# Substitutions in a minibinder against a fungal thioesterase-like protein

The target is a fluoroacetyl-CoA-specific thioesterase-like domain-containing protein from Sordariomycetes, possibly a single domain of it.

Target sequence: MWRTVRVKLTNAQLRVKSSDLASAISTDSQDAFPNVFATARLVALMEIASTRALTPLLQPGQLSVGVSIDMTHSAPTPPGAEVTATATYVGKDEKLYVFDVVAKDEGGEVGKAVHRRPIVNAK

The site comprises the target's N-terminal strand and a neighbouring, largely hydrophobic surface. The 83-residue minibinder pairs its fourth strand with the former and lays its first helix across the latter.

Starting design: MLEMYSDPDSYKLKASNKNVQIEIEINKDGVDVIIIGKDSGIDPLTDDLLELLRLAQKVQKTGDKKAAKKLAKKAEKILKKLQ

All structures and changes in binding are computational predictions, and none has been checked by experiment. Each trial modifies the parent, meaning the best design so far, and is compared with it.

## Trial 1: L49I

Leu49, in the binder's helix, rests against target Leu57. With isoleucine here, the design is expected to be a stronger binder and becomes the parent. Ile49 retains that contact and reaches target Val7, which binder Val33 now also touches. The β-branched side chain probably fits better where helix and strands meet.

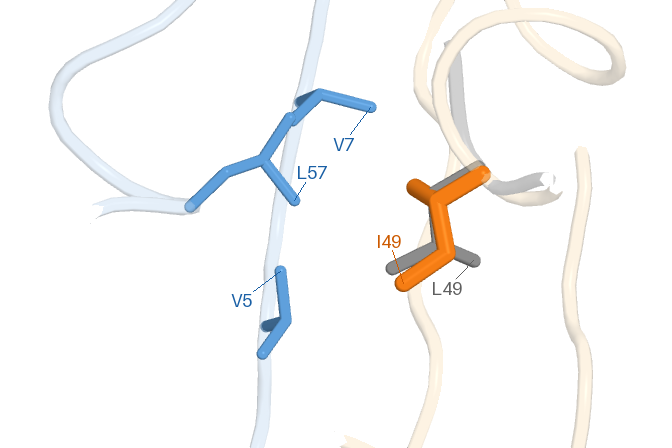
L49I, with the old side chain in gray, the new one in orange, and target Val5, Val7 and Leu57 in blue. Throughout, dashed lines are the polar contacts of just the one model drawn; the discussion ignores those that don't recur across predictions.

## Trial 2: I35V

Binder Ile35 shares a backbone hydrogen bond with target Val5. Shortening it to valine leaves predicted binding about the same, and the parent is kept. The bond persists, probably because both β-branched residues suit a strand.

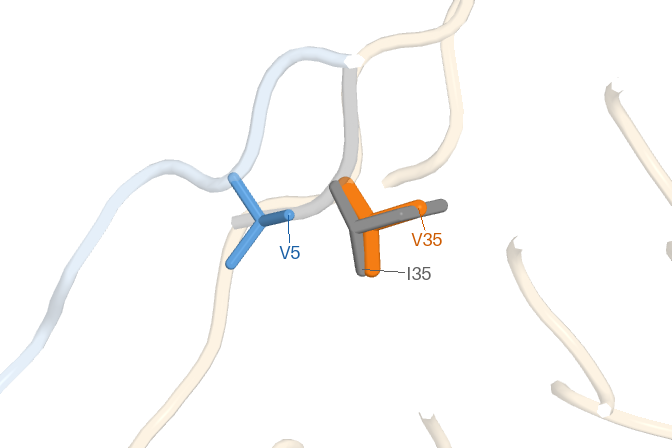
I35V beside target Val5.

## Trial 3: I34A

Binder Ile34 lies against target Arg6. The alanine variant is expected to be a comparable binder and is not adopted. Ala34 only grazes target Thr4, Val5 and Arg6, suggesting that the original packing contributes little.

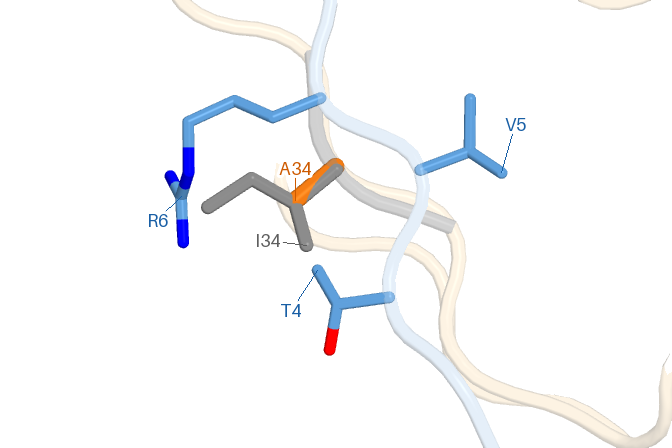
I34A with target Thr4, Val5 and Arg6.

## Trial 4: V33R, I35L and K38R

Binder Val33 and Ile35 form backbone hydrogen bonds with target Val7 and Val5, respectively, while binder Lys38 contacts target Trp2. The combination is expected to be a much weaker binder and is discarded. Both bonds disappear, Arg33 sits near the like charge of target Arg6, Leu35 contacts target Thr4, and Arg38 scarcely reaches the target. Disrupted strand pairing and repulsion are plausible causes, although the substitutions are not separated.

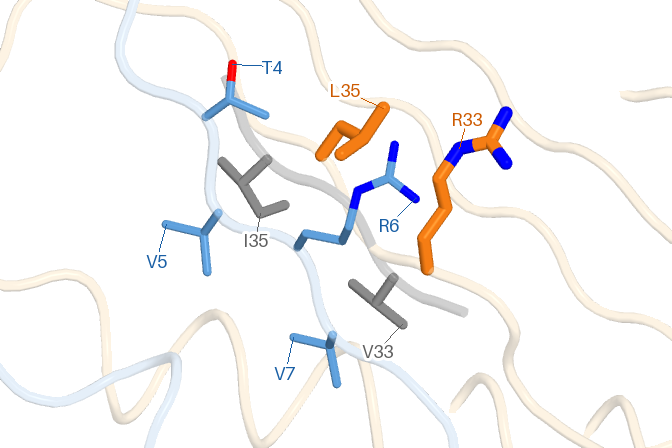
V33R and I35L along target Thr4 to Val7.

## Trial 5: D39L

Binder Asp39 forms a salt bridge with target Arg3 and a backbone hydrogen bond with target Met1. Leucine is expected to give a weaker binder, so aspartate stays. Leu39 makes neither interaction, and binder Asp43 exchanges its contacts with target Arg3 and Gln59 for a hydrogen bond to target Gln62. A hydrophobic side chain appears to unsettle this polar network.

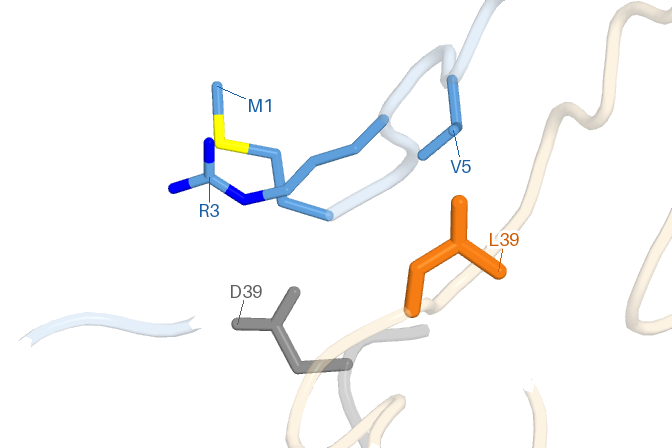
D39L near target Met1, Arg3 and Val5.

## Trial 6: I34V

Valine replaces binder Ile34, which contacts target Arg6. Predicted binding is essentially unchanged, and the parent stands. Val34 preserves the contact, and the result again suggests that side-chain size matters little here.

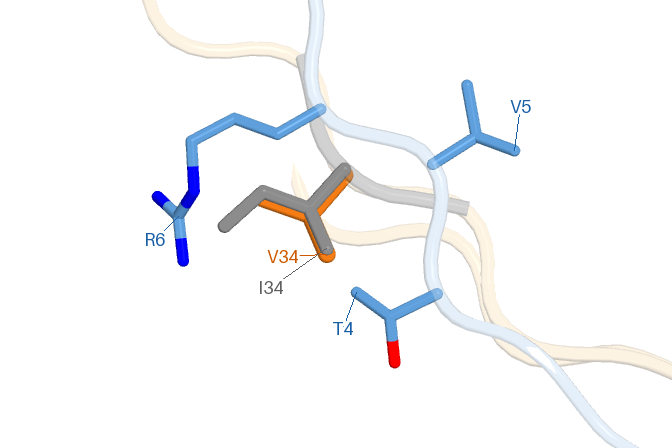
I34V opposite target Thr4, Val5 and Arg6.

## Trial 7: L13I

Leu13, in the binder's second strand, has no persistent contact with the target. The isoleucine variant is expected to bind about as well and is not retained. Ile13 also stays off the interface, which probably explains the result.

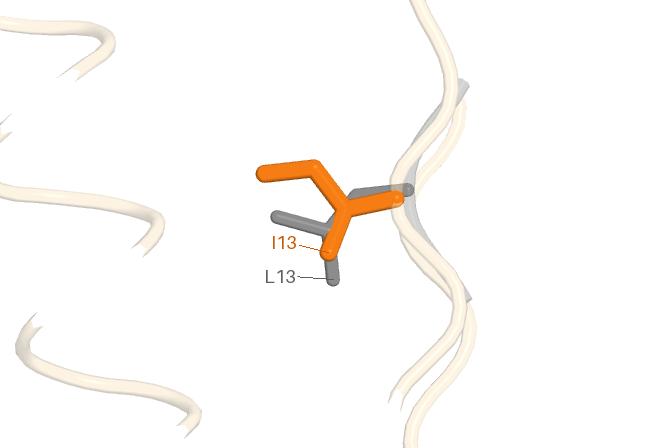
L13I, with no target residue near enough to draw.

## Trial 8: D32T, K38T, R54S and Q57K

Binder Asp32 forms a salt bridge with target Arg6. Binder Lys38 touches target Trp2, Arg54 touches target Tyr89 and Val90, and Gln57 touches target Thr88. Replacing all four is expected to produce a much weaker binder, and none is kept.

Thr32 contacts target Lys8 instead, Thr38 stays on target Trp2, Ser54 hydrogen-bonds to the backbone of target Tyr89, and Lys57 moves to target Leu9. Binder Asp39 also loses its bond to target Met1. These scattered changes may reflect a shifted binder, but no single substitution can be blamed.

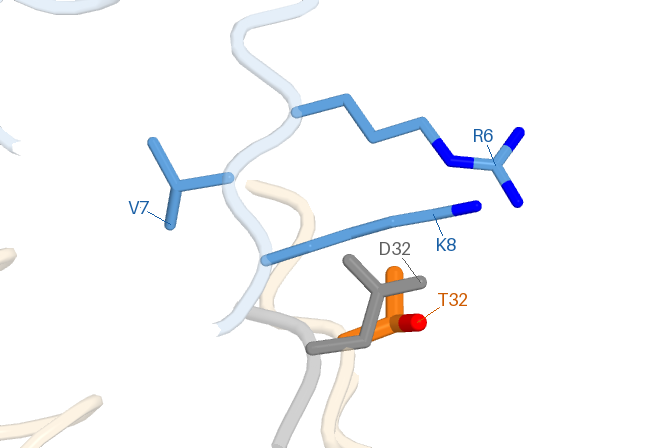
D32T with target Arg6, Val7 and Lys8.

## Trial 9: D32S

Serine replaces binder Asp32, the salt-bridge partner of target Arg6. The design is expected to be a similar binder, leaving the parent in place. Ser32 only brushes target Arg6, Val7 and Lys8, so the bridge seems dispensable and its loss alone is unlikely to explain trial 8.

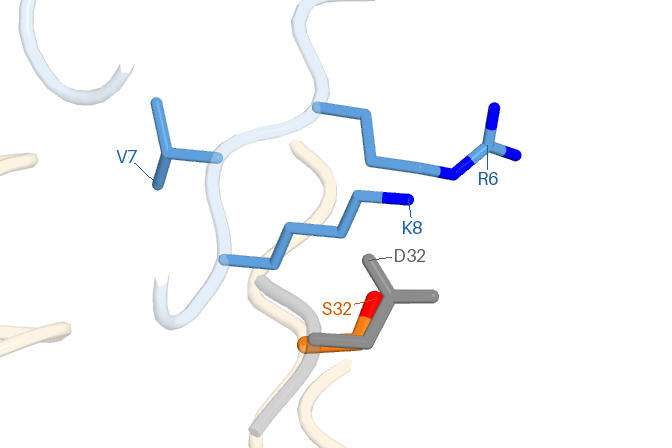
D32S beside target Arg6, Val7 and Lys8.

## Trial 10: V31I, V33T, I35Y and D39G

Binder Val31, Val33, Ile35 and Asp39 make backbone hydrogen bonds with target Leu9, Val7, Val5 and Met1, respectively. The variant is expected to be a far weaker binder and is dropped. Only the first bond breaks, but Thr33 no longer packs against target Val7, and Gly39 cannot form the salt bridge with target Arg3. Preserving most of the backbone pairing is apparently insufficient without suitable side chains.

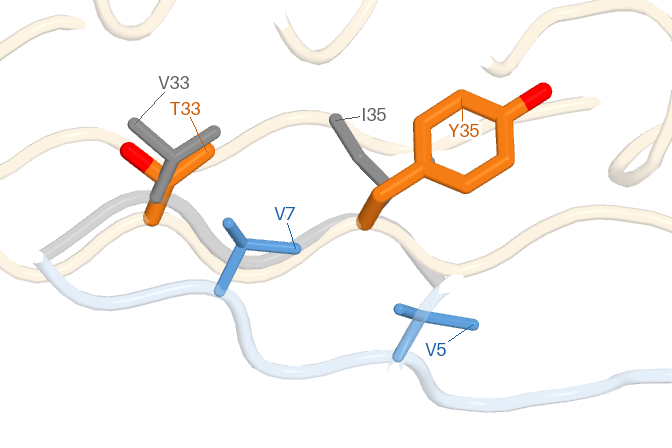
V33T and I35Y facing target Val5 and Val7.

## Trial 11: E51S, L53F and Q60R

Binder Leu53 rests on target Val7 and Lys8, whereas binder Glu51 and Gln60 merely graze target Tyr89 and Leu9. A weaker binder is expected from these substitutions, and the parent is retained. Ser51 and Arg60 make no lasting contact. Phe53 keeps the leucine's partners, but binder Val33 and Ile49 lose target Val7, and binder Leu50 loses target Leu54. The larger ring may pry this hydrophobic cluster apart, though it is not tested alone.

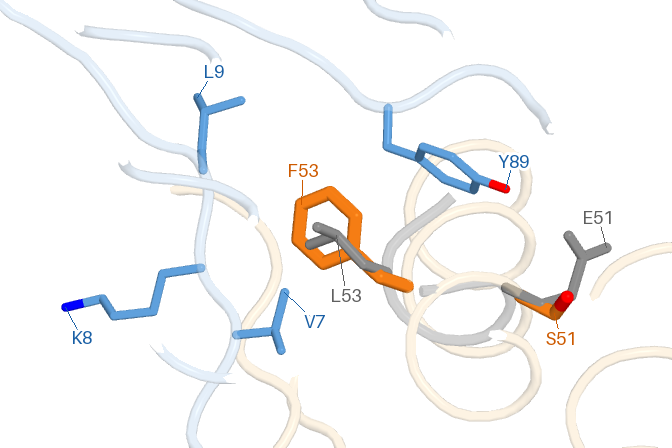
L53F and E51S with target Val7, Lys8, Leu9 and Tyr89.

## Trial 12: E51I, L53I and K61R

Binder Glu51 and Lys61 lightly touch target Tyr89 and Thr88, and binder Leu53 contacts target Val7 and Lys8. This design is expected to be a much weaker binder and is set aside. Ile51 gains packing with target Tyr89, but Ile53 retains only target Val7. Binder Val33 loses its packing there, and binder Asp39 its salt bridge. Two added β-branched residues, which favor helices less, may disturb how the helix sits.

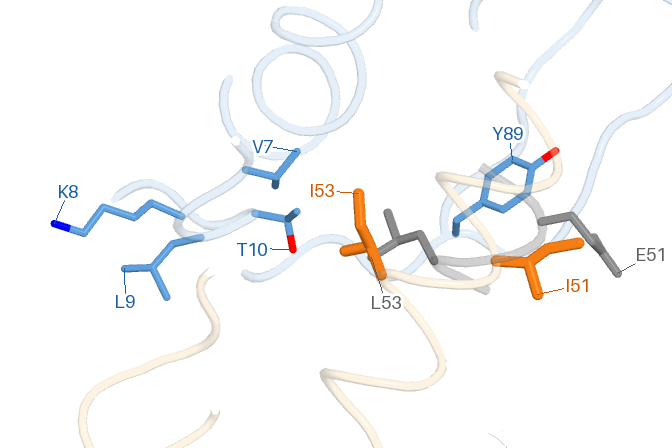
L53I and E51I near target Val7 to Thr10 and Tyr89.

## Trial 13: E51P

Proline replaces binder Glu51, a helical residue in marginal contact with target Tyr89. The result is expected to be a far weaker binder and is rejected. No reliable bound arrangement emerges. Proline lacks the amide hydrogen needed for helical hydrogen bonding and probably distorts the interface helix.

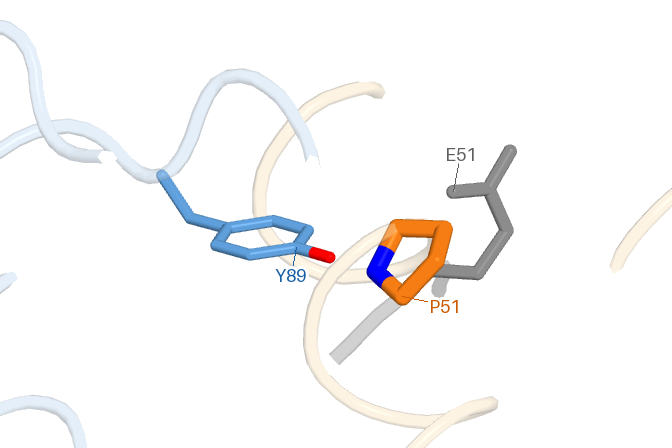
E51P beside target Tyr89.

## Trial 14: I35W, D39L and Q57G

Binder Ile35 pairs with target Val5, Asp39 engages target Met1 and Arg3, and Gln57 touches target Thr88. Together the substitutions are expected to yield a much weaker binder, so the parent remains. Trp35 keeps the backbone bond, Leu39 touches target Arg3 without pairing its charge, and Gly57 leaves the interface. Binder Ile42 loses its packing and binder Asp43 its salt bridge. The predicted loss exceeds that of D39L alone, suggesting an added cost from bulky tryptophan, helix-destabilizing glycine or both.

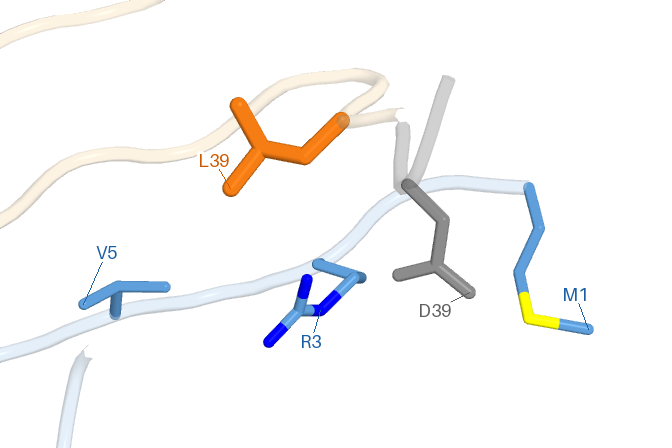
D39L with target Met1, Arg3 and Val5.

## Trial 15: I34M, G37A and K38S

Binder Ile34 and Lys38 contact target Arg6 and Trp2, while binder Gly37 pairs with the backbone of target Arg3. Little change in binding is predicted, and the set is not carried forward. Met34 contacts target Thr4, Ala37 keeps the backbone bond, and Ser38 hardly reaches the target. Binder Asp39 loses both its salt bridge and its bond to target Met1, so those losses alone may not explain trial 5.

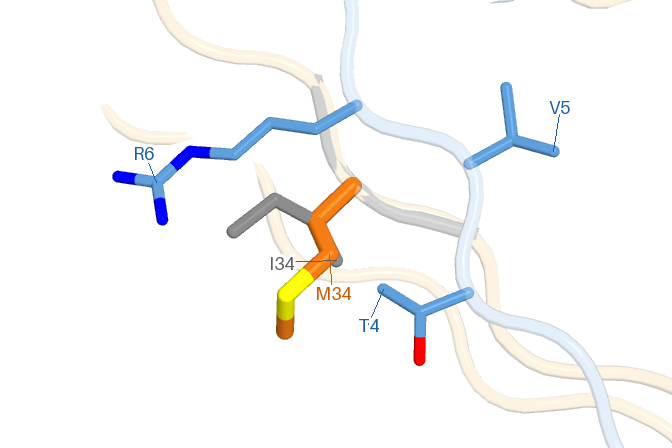
I34M alongside target Thr4, Val5 and Arg6.

## Trial 16: I35V, T46R and D47S

Binder Ile35 pairs with target Val5, and Thr46 touches target Leu57. Binder Asp47 forms a salt bridge with target Lys92 and a hydrogen bond with target Tyr97. The variant is expected to be a stronger binder, and all three substitutions enter the parent.

Arg46 lies against target Leu57, Tyr97 and Ile119 and hydrogen-bonds to target Gln62 and the Leu57 backbone. Val35 keeps its pairing, while Ser47 gives up the aspartate's polar bonds. Arginine's long aliphatic stem and polar tip plausibly suit this mixed surface. Since I35V alone is neutral, the helical substitutions are the likelier source of the gain, but their shares are unresolved.

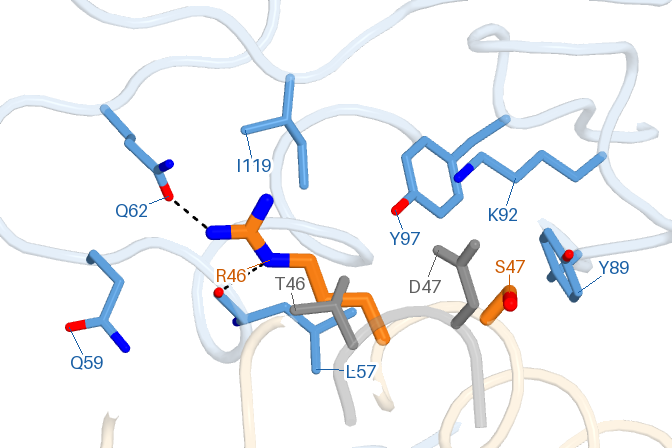
T46R and D47S among target Leu57, Gln62, Lys92, Tyr97 and Ile119.

## Trial 17: G37A

Binder Gly37 shares a backbone hydrogen bond with target Arg3. In the current parent, alanine is expected to make a much weaker binder and is not kept. The complex cannot be modelled with confidence. Alanine is tolerated in trial 15, so a simple lack of room is unlikely, and the contacts offer no explanation.

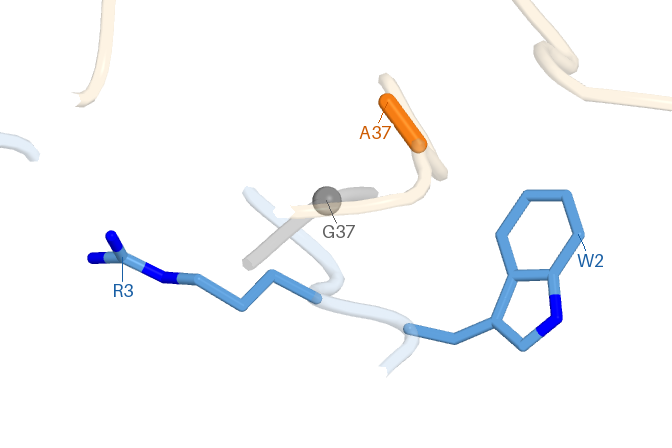
G37A next to target Trp2 and Arg3.

## Trial 18: Q21R, I34V, I36E and G37A

Binder Gln21 makes no lasting target contact. Binder Ile34 touches target Arg6, Ile36 touches target Trp2 and Thr4, and Gly37 pairs with target Arg3. This combination is expected to be a stronger binder and replaces the parent.

Glu36 stays against target Trp2 and hydrogen-bonds to target Thr4, while binder Asp39 gains a hydrogen bond to target Gln59. Val34 and Ala37 preserve the earlier contacts, and Arg21 remains off the interface. The added polar bonds may account for the gain, although no substitution can be credited individually. Why alanine is accommodated here but not in trial 17 remains unclear.

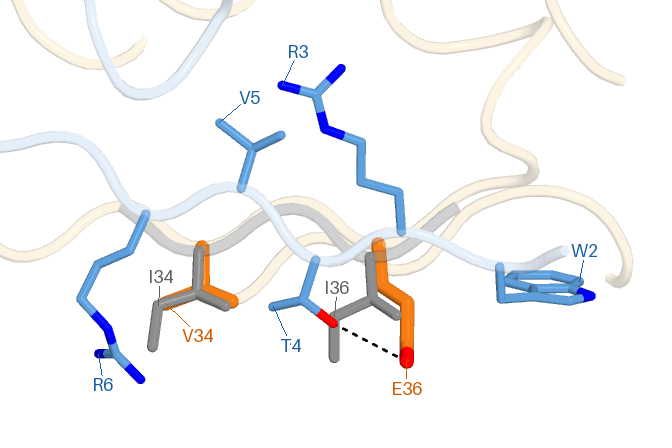
I36E and I34V along target Trp2 to Arg6.

## The final design

The best design overall comes from trial 18 and carries Q21R, I34V, I35V, I36E, G37A, T46R, D47S and L49I. It is expected to be a much stronger binder than the starting design, and its interface is predicted with confidence.

Final sequence: MLEMYSDPDSYKLKASNKNVRIEIEINKDGVDVVVEAKDSGIDPLRSDILELLRLAQKVQKTGDKKAAKKLAKKAEKILKKLQ

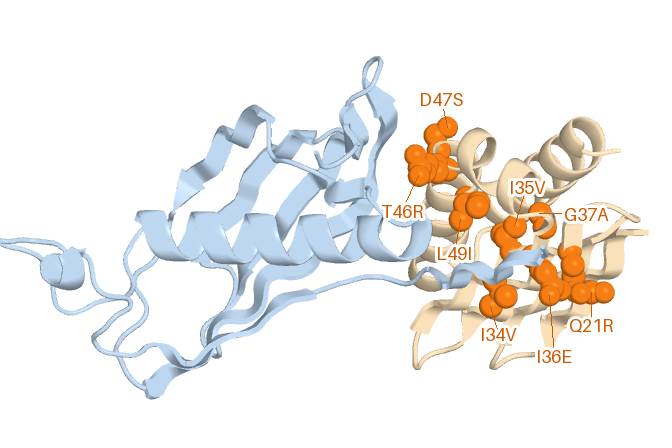
The final complex, with the target in pale blue, the binder in pale orange, and side chains that differ from the start as orange spheres.

## What the predictions favor

The predictions favor a binder strand whose positions 33, 35 and 37 pair with the backbone of target Val7, Val5 and Arg3. Valine suits position 33, and valine or isoleucine suits 35. Glycine or alanine can serve at 37, but alanine depends on the surrounding sequence. Glutamate at 36 offers both packing against target Trp2 and a hydrogen bond to target Thr4, and aspartate is preferred at 39, beside target Arg3. Binder positions 32 and 34 tolerate smaller residues.

On the binder's helix, the favored pattern is aliphatic Ile49, Leu50 and Leu53 over target Val7, Leu57, Tyr89 and Tyr97, with binder Ile42 against target Arg3 and Val5. Arginine at 46, introduced with serine at 47, extends the interface to target Gln62 and Ile119.

The predictions disfavor proline within the binder's helix and leucine at 39. On the less direct evidence of combined substitutions, they also argue against arginine at 33, large aromatic residues at 35 and replacing Leu53 with phenylalanine or isoleucine.